User: How can a nanobody grip a surface that mixes acidic side chains, exposed backbone and hydrophobic patches? My target is a NUDIX hydrolase from Gammaproteobacteria.

Target: MDDAAIPERDNDTAWRSRLRRALEGAPPAAVGGDHPGLTGERSAAHAAAVLIPVVAAPEPFIWFTQRSAALRHHPGQISFPGGRVEAFDADARAAALREAQEEIGLAPHHVEILGELPEYRTVTSFAIRPYVGWVDPLAAAEVAPDEMEVARLFGVPLEYALDHRHFRREPIERGGRRYRVYSIDYADNHIWGATAGMLYGLLDRLATLEAGDDGRCAGG

Starting nanobody: QVQLQESGGGLVQAGGSLRLSCAASGRLSRSYAMGWYRQAPGKERELVATINYYLFASYADSVRGRFTIARDNAKNTVYLQMNSLNPEDTAVYYCNARDLRRRDDDENNYWGQGTQVTVSS

Computed backbone of the complex, before any changes:
Amino acid sequence: MDDAAIPERDNDTAWRSRLRRALEGAPPAAVGGDHPGLTGERSAAHAAAVLIPVVAAPEPFIWFTQRSAALRHHPGQISFPGGRVEAFDADARAAALREAQEEIGLAPHHVEILGELPEYRTVTSFAIRPYVGWVDPLAAAEVAPDEMEVARLFGVPLEYALDHRHFRREPIERGGRRYRVYSIDYADNHIWGATAGMLYGLLDRLATLEAGDDGRCAGG
Amino acid sequence: QVQLQESGGGLVQAGGSLRLSCAASGRLSRSYAMGWYRQAPGKERELVATINYYLFASYADSVRGRFTIARDNAKNTVYLQMNSLNPEDTAVYYCNARDLRRRDDDENNYWGQGTQVTVSS
Repeated sequence: MDDAAIPERDNDTAWRSRLRRALEGAPPAAVGGDHPGLTGERSAAHAAAVLIPVVAAPEPFIWFTQRSAALRHHPGQISFPGGRVEAFDADARAAALREAQEEIGLAPHHVEILGELPEYRTVTSFAIRPYVGWVDPLAAAEVAPDEMEVARLFGVPLEYALDHRHFRREPIERGGRRYRVYSIDYADNHIWGATAGMLYGLLDRLATLEAGDDGRCAGG
Repeated sequence: QVQLQESGGGLVQAGGSLRLSCAASGRLSRSYAMGWYRQAPGKERELVATINYYLFASYADSVRGRFTIARDNAKNTVYLQMNSLNPEDTAVYYCNARDLRRRDDDENNYWGQGTQVTVSS
């Protein structure tokens, strides 16, 4: 009720603090154990990064993009801004920010990286590094998607996206094998696969934080 | 190439309300923000409010909570609802459309002719 009494407080919202604490744990760096040459070569071949952009607002929300139907690969797919890590990128974090600027016009200086989720490996041999960013609400009025790549930009309320009850597991079949992927629907948007999986991963981090807090505080 | 036509200005008593409209003719791509600036006598022109194609809005601190900007993409029209007006809101209000993807070099930064708003005490 008294949020309007703190004019400079945009950085101290309850959700920002909760997300920051959930992401404080070390990102999973030691992936693939003690065989670095084999793992490193395959990871480097298909490295990608995405930005999970949480826009500050009285009801914070996550931006998603929908690919243009005219694109040859994955037309109409819903995902976070992101793409391949290029050799000129300083690191995967820089790649996520560069791609967000290119795709939706979000300037990196409007984004505070709160942390990194575990690497997400796809069946198509991508290793995706997801970064959760807190986006200054003043920047929201200044974004402009690239119409050649992005058919539309839309938001899903954070409280909706981070609720176990809205996720489903769906069977899919690829290469003769069956897999189960997460999905979540919001309005007319069907979000699934790696995008929904990364969202679920963030939800798990929050649940782990809350369980750990209860265990440490054990009633006192 | 793009023309902006404002309407809705006038004289109003303090505490009153006005609604400004601005219709764009011609094509504006989805990269354009639309909005309002104002210029009071002897002062520099200042941003009042902007709204992008996806309906995200930004306001100057001096009008936050009193003014509301809205955009109808089907009509290429932006509106400014101004409530709780006070004499310091007296100014010429200019409609603006600017390309958010080409901010630095902008022959595509369009302005209306302005509409006078006068708030009497």

Reply: It has to cover the nonpolar groups while giving partners to the polar groups that lose their water. All structures and binding outcomes here are computed predictions, not measurements. Numbering runs sequentially along each chain rather than by an antibody scheme. Each mutant is compared with the parent sequence, meaning the best design so far.

User: Is S29Y+R103N a poorer binder than the parent sequence?

Reply: Yes, it is predicted to be poorer, so the parent stays. In the binder, Ser29 of CDR1 only grazes target Glu147, while Arg103 of CDR3 forms a salt bridge and a backbone hydrogen bond with target Glu142. The mutant cannot be placed reliably. Losing the charge pair is a plausible cause, though the tyrosine may contribute.

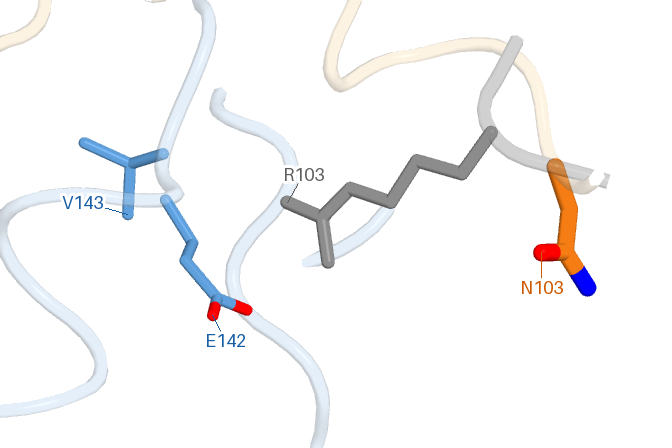
R103N is overlaid on the parent's pose, with the old side chain gray, the new one orange, and target Glu142 and Val143 blue. The close-ups each come from a single predicted structure, whose polar contacts are dashed; only those that persist from model to model count as bonds in the text.

User: Sort Y54L+D106A into one of three bins: stronger binder, weaker binder, or no change.

Reply: Stronger binder, by a large predicted margin, and it becomes the parent sequence. Leu54 in CDR2 rests against target Pro145 and Leu153, as the tyrosine does, and may fit that nonpolar patch better. Binder position 106 makes no lasting contact as either residue, but removing a negative charge could ease repulsion from this acidic site. Neither mutation can be credited alone.

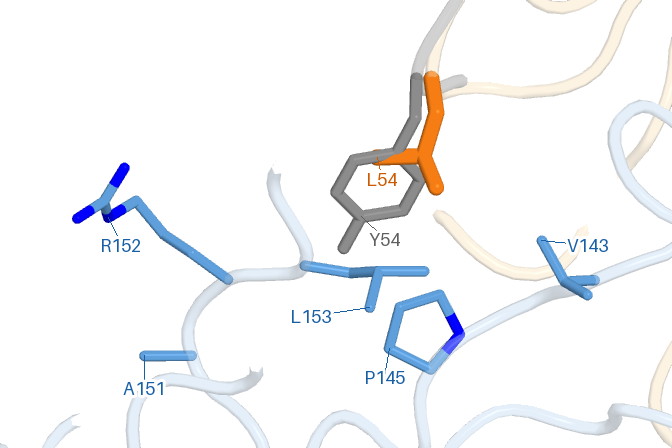
Y54L is shown with target Val143, Pro145 and Leu153.

User: Before I put N52H+L100G on the order sheet, does it hurt binding?

Reply: Yes, predicted binding suffers badly. The parent's Asn52, in CDR2, hydrogen-bonds to the backbone of target Ala140 and Val143, and its Leu100, in CDR3, lies against target Glu142 and Ala144. No dependable pose emerges for the mutant. Histidine may not reproduce the amide's geometry, and glycine has no side chain to pack.

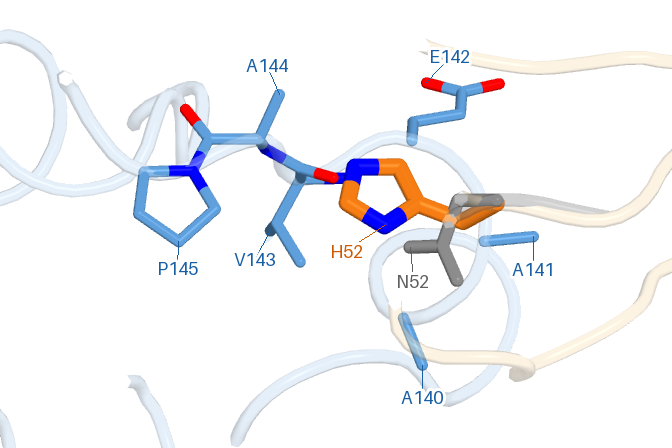
N52H is overlaid on the parent's pose beside target Ala140 through Pro145.

User: Summarise the binding consequence of N52I+S58F.

Reply: Greatly reduced binding is predicted, with no clear docking arrangement. Isoleucine's side chain cannot make the hydrogen bonds of binder Asn52. Phenylalanine also adds bulk in CDR2, where Ser58 only brushes target Leu138 and Ala141. Either change could be responsible.

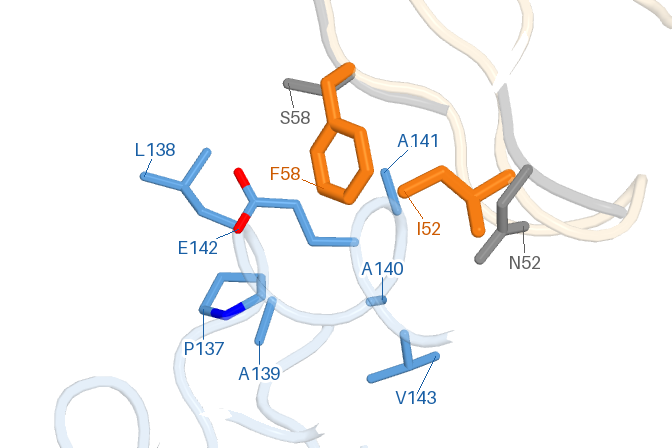
N52I+S58F is overlaid on the parent's pose near target Leu138, Ala140, Ala141 and Val143.

User: Real talk, is R30L+F56Y bad news for binding?

Reply: Yes, modelled binding drops sharply. In the parent, Arg30 of CDR1 lies along target Glu147 and makes a backbone hydrogen bond with it, while Phe56 of CDR2 nestles against target Phe61, Trp63, Ala140 and Ala141. The mutant's placement is uncertain. It loses a positive charge beside an acid and gains a hydroxyl at a hydrophobic patch, and this pair alone cannot separate those effects.

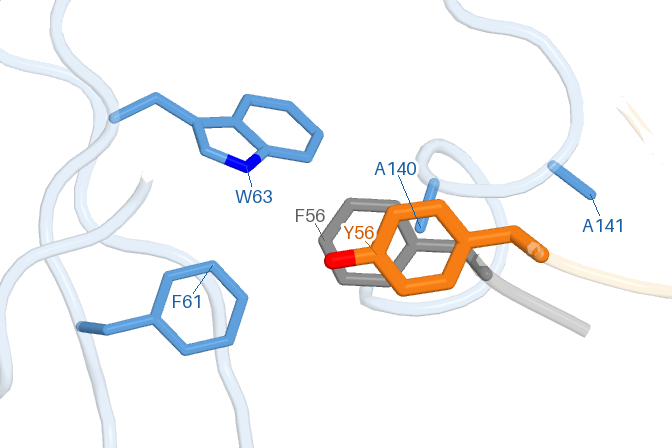
F56Y is shown with target Phe61, Trp63, Ala140 and Ala141.

User: How does F56Y+S58I compare with the parent sequence in affinity?

Reply: It outperforms the parent in the prediction, and both mutations are carried forward. Binder Tyr56 keeps the contacts with target Phe61, Ala140 and Ala141, though not Trp63. Ile58 packs against target Ala141, which serine only skims, so added nonpolar contact may explain the gain. Since tyrosine is acceptable here, R30L looks the likelier cause of the previous loss.

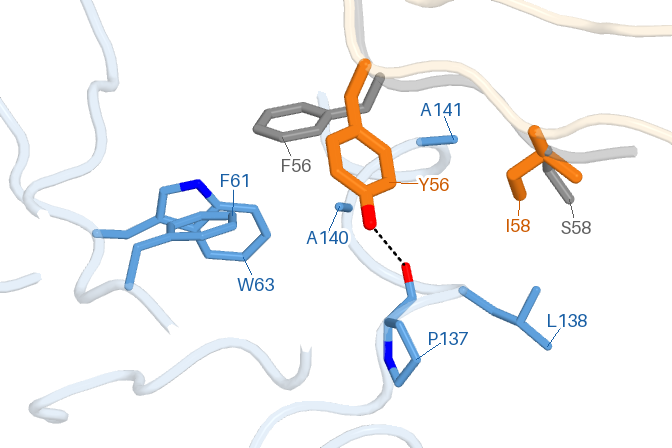
F56Y+S58I is shown with target Phe61, Trp63, Leu138 and Ala141.

User: Is N52M+I58F a poorer binder than the parent sequence?

Reply: Yes, it is computed to be far poorer, and it lacks a trustworthy pose. Methionine cannot replace the amide that links binder Asn52 to the target backbone, and phenylalanine may fit less well than isoleucine against target Ala141. Histidine, isoleucine and methionine at position 52 all accompany large losses. That suggests asparagine matters, although each comes with a second mutation.

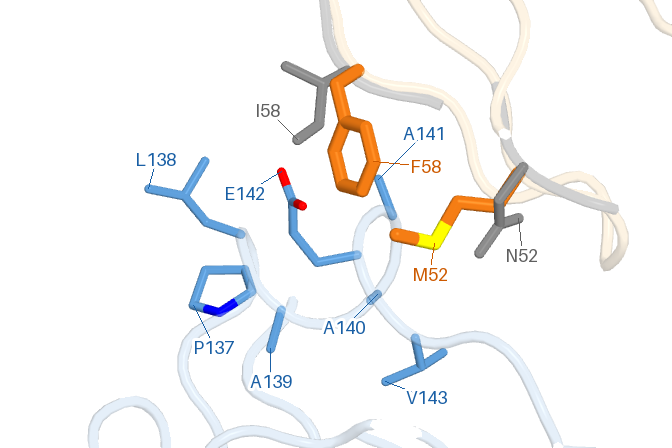
N52M+I58F is overlaid on the parent's pose near target Leu138, Ala140, Ala141 and Val143.

User: Which bin does S29G+S31P belong in: stronger, weaker, or no change?

Reply: Weaker, by a wide predicted margin. The parent's Ser29 and Ser31 make only glancing contact with target Glu147 and Ala144, respectively, so lost contacts hardly explain why the mutant has no settled position. Glycine loosens a backbone and proline restricts it, so the pair may reshape CDR1 around Arg30.

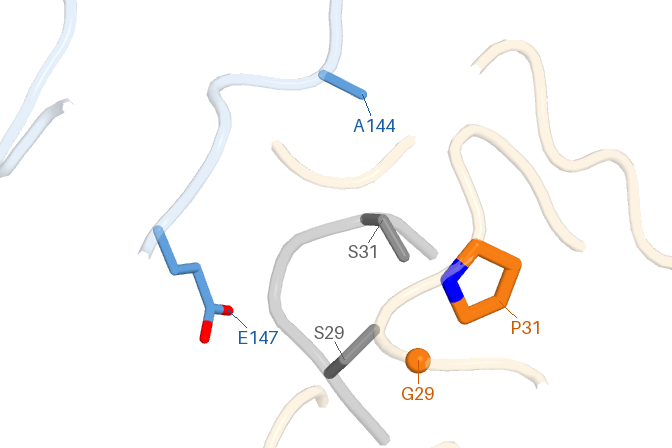
S29G+S31P is shown with target Ala144 and Glu147.

User: Before I order L100K+R103N, does it hurt binding?

Reply: Yes, binding is expected to suffer severely, and the complex is poorly defined. The parent's Leu100 packs against target Glu142 and Ala144, and its Arg103 pairs with that same glutamate. Net charge is preserved, which suggests that a lysine nearby cannot stand in for this arrangement of nonpolar contact and salt bridge.

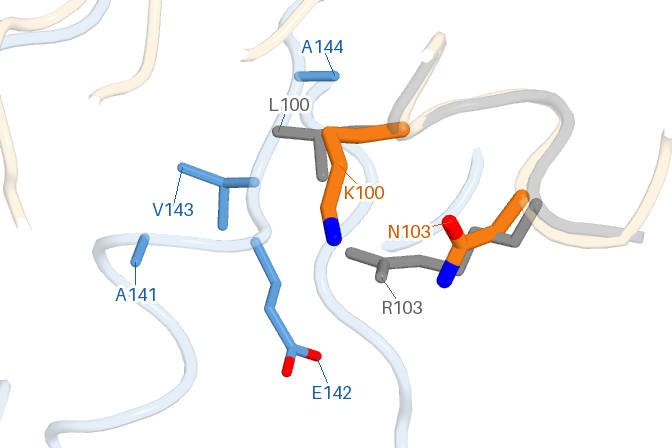
L100K+R103N is shown with target Ala141 through Ala144.

User: Summarise what L100F+R101K does to binding.

Reply: It greatly reduces predicted binding, leaving no convincing pose. The parent's Arg101, in CDR3, hydrogen-bonds to the backbone of target Glu102 and Ala144 and leans on Ala144 and Asp146. Lysine keeps the charge but lacks arginine's reach and flat array of hydrogen-bond donors. Phenylalanine may also fit poorly in place of binder Leu100.

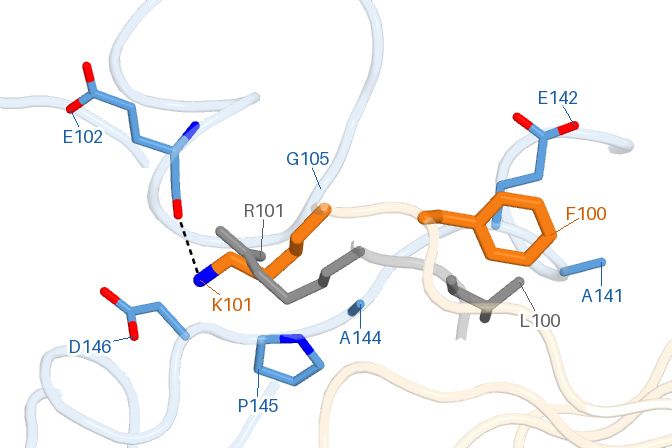
L100F+R101K is shown with target Glu102, Glu142, Ala144 and Asp146.

User: Real talk, is S29R+S31W bad news?

Reply: Yes, computed binding falls steeply. Binder Arg29 only grazes target Glu147, just as serine does. Trp31 packs against target Ala144 and Glu147, where serine scarcely reaches Ala144. Contact increases, so the contacts do not explain the loss. The large ring might disturb CDR1 or shield the glutamate from water.

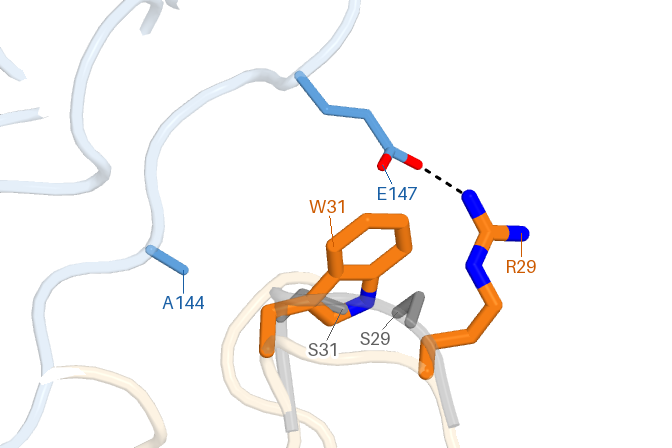
S29R+S31W is shown with target Ala144 and Glu147.

User: How does the affinity of L54Q+Y56K compare with that of the parent sequence?

Reply: It falls far short in the prediction. The parent's Leu54 covers target Pro145 and Leu153, and its Tyr56 covers target Phe61, Ala140 and Ala141. The mutant finds no reliable docking position, plausibly because burying an amide and a charge against nonpolar surfaces costs hydration with little in return.

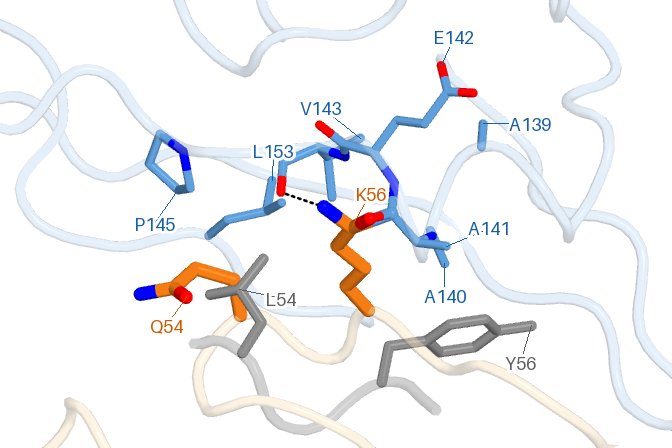
L54Q+Y56K is shown with target Ala140, Ala141, Pro145 and Leu153.

User: Is Y56I+L100H a poorer binder than the parent sequence?

Reply: Yes, much poorer as modelled, with its orientation unresolved. Isoleucine keeps binder position 56 hydrophobic but removes the ring that meets target Phe61. Histidine puts a polar ring where binder Leu100 meets target Glu142 and Ala144. Shape may matter at both positions, but their contributions cannot be separated.

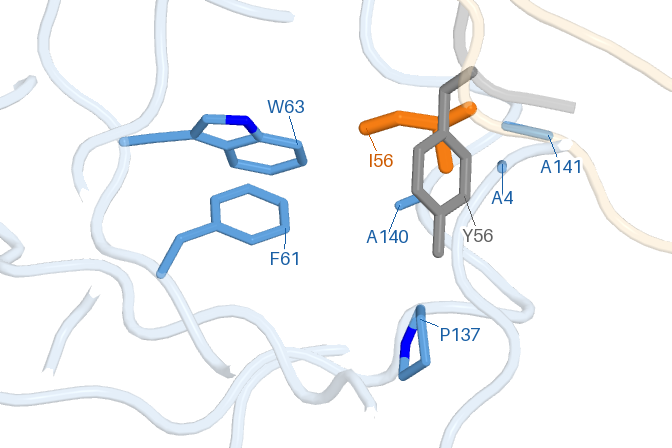
Y56I is shown with target Phe61, Trp63, Ala140 and Ala141.

User: Sort I58R+D99N: stronger binder, weaker binder, or no change?

Reply: Stronger binder, according to the prediction, and it becomes the parent sequence. Where binder Ile58 touches target Ala141, Arg58 lies against Leu138 and forms a salt bridge with Glu142. Arginine suits such a spot because it has a hydrocarbon stem and a charged tip. Position 99 in CDR3 has no persistent contact before or after, but losing its negative charge may also help.

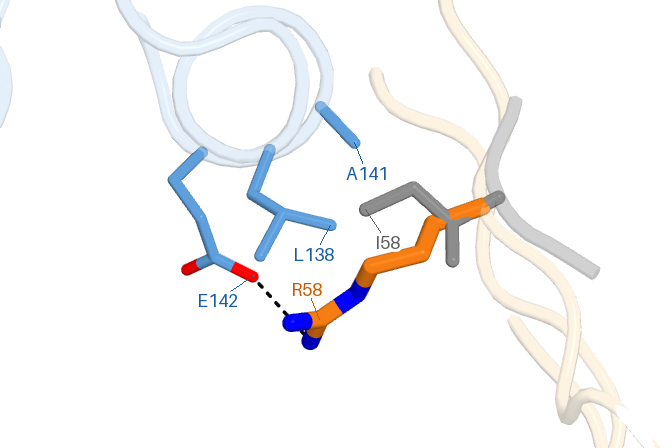
I58R is shown with target Leu138, Ala141 and Glu142.

User: Which design is best overall?

Reply: The one carrying Y54L+F56Y+S58R+D99N+D106A. It is predicted to bind far better than the start, with a confidently modelled interface.

Final sequence: QVQLQESGGGLVQAGGSLRLSCAASGRLSRSYAMGWYRQAPGKERELVATINYLLYARYADSVRGRFTIARDNAKNTVYLQMNSLNPEDTAVYYCNARNLRRRDDAENNYWGQGTQVTVSS

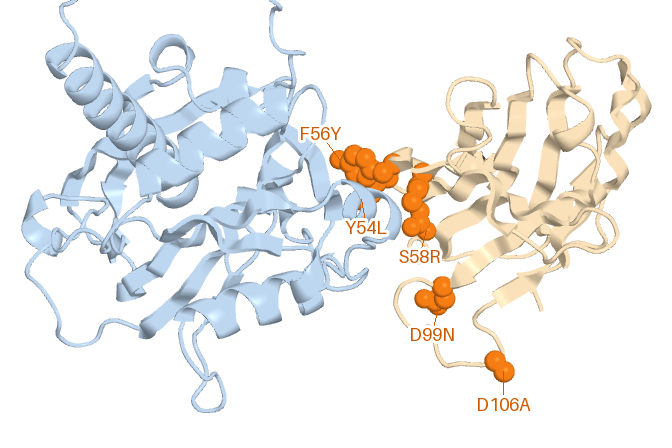
The final complex is shown with the target pale blue, the binder pale orange, and side chains that differ from the start as orange spheres.

User: What does this target want from a binder?

Reply: The predictions favor nonpolar packing combined with backbone hydrogen bonds and positive charge. For packing, they favor leucine at binder positions 54 and 100 and an aromatic ring at 56. In the final model, Tyr56 contacts target Phe61 and Trp63 and also hydrogen-bonds to Trp63.

The target's backbone is held by binder Arg30, Asn52 and Arg101, which appear worth keeping as they are. Target Glu142 forms salt bridges with binder Arg58, Arg98 and Arg103, and removing noncontacting aspartates from CDR3 accompanies gains.

The predictions argue against replacing the binder's backbone-binding residues or Arg103, putting strongly polar side chains on the hydrophobic patches, or flanking Arg30 with glycine and proline or with bulky residues. Because the mutations come in pairs, each single-position preference remains an inference.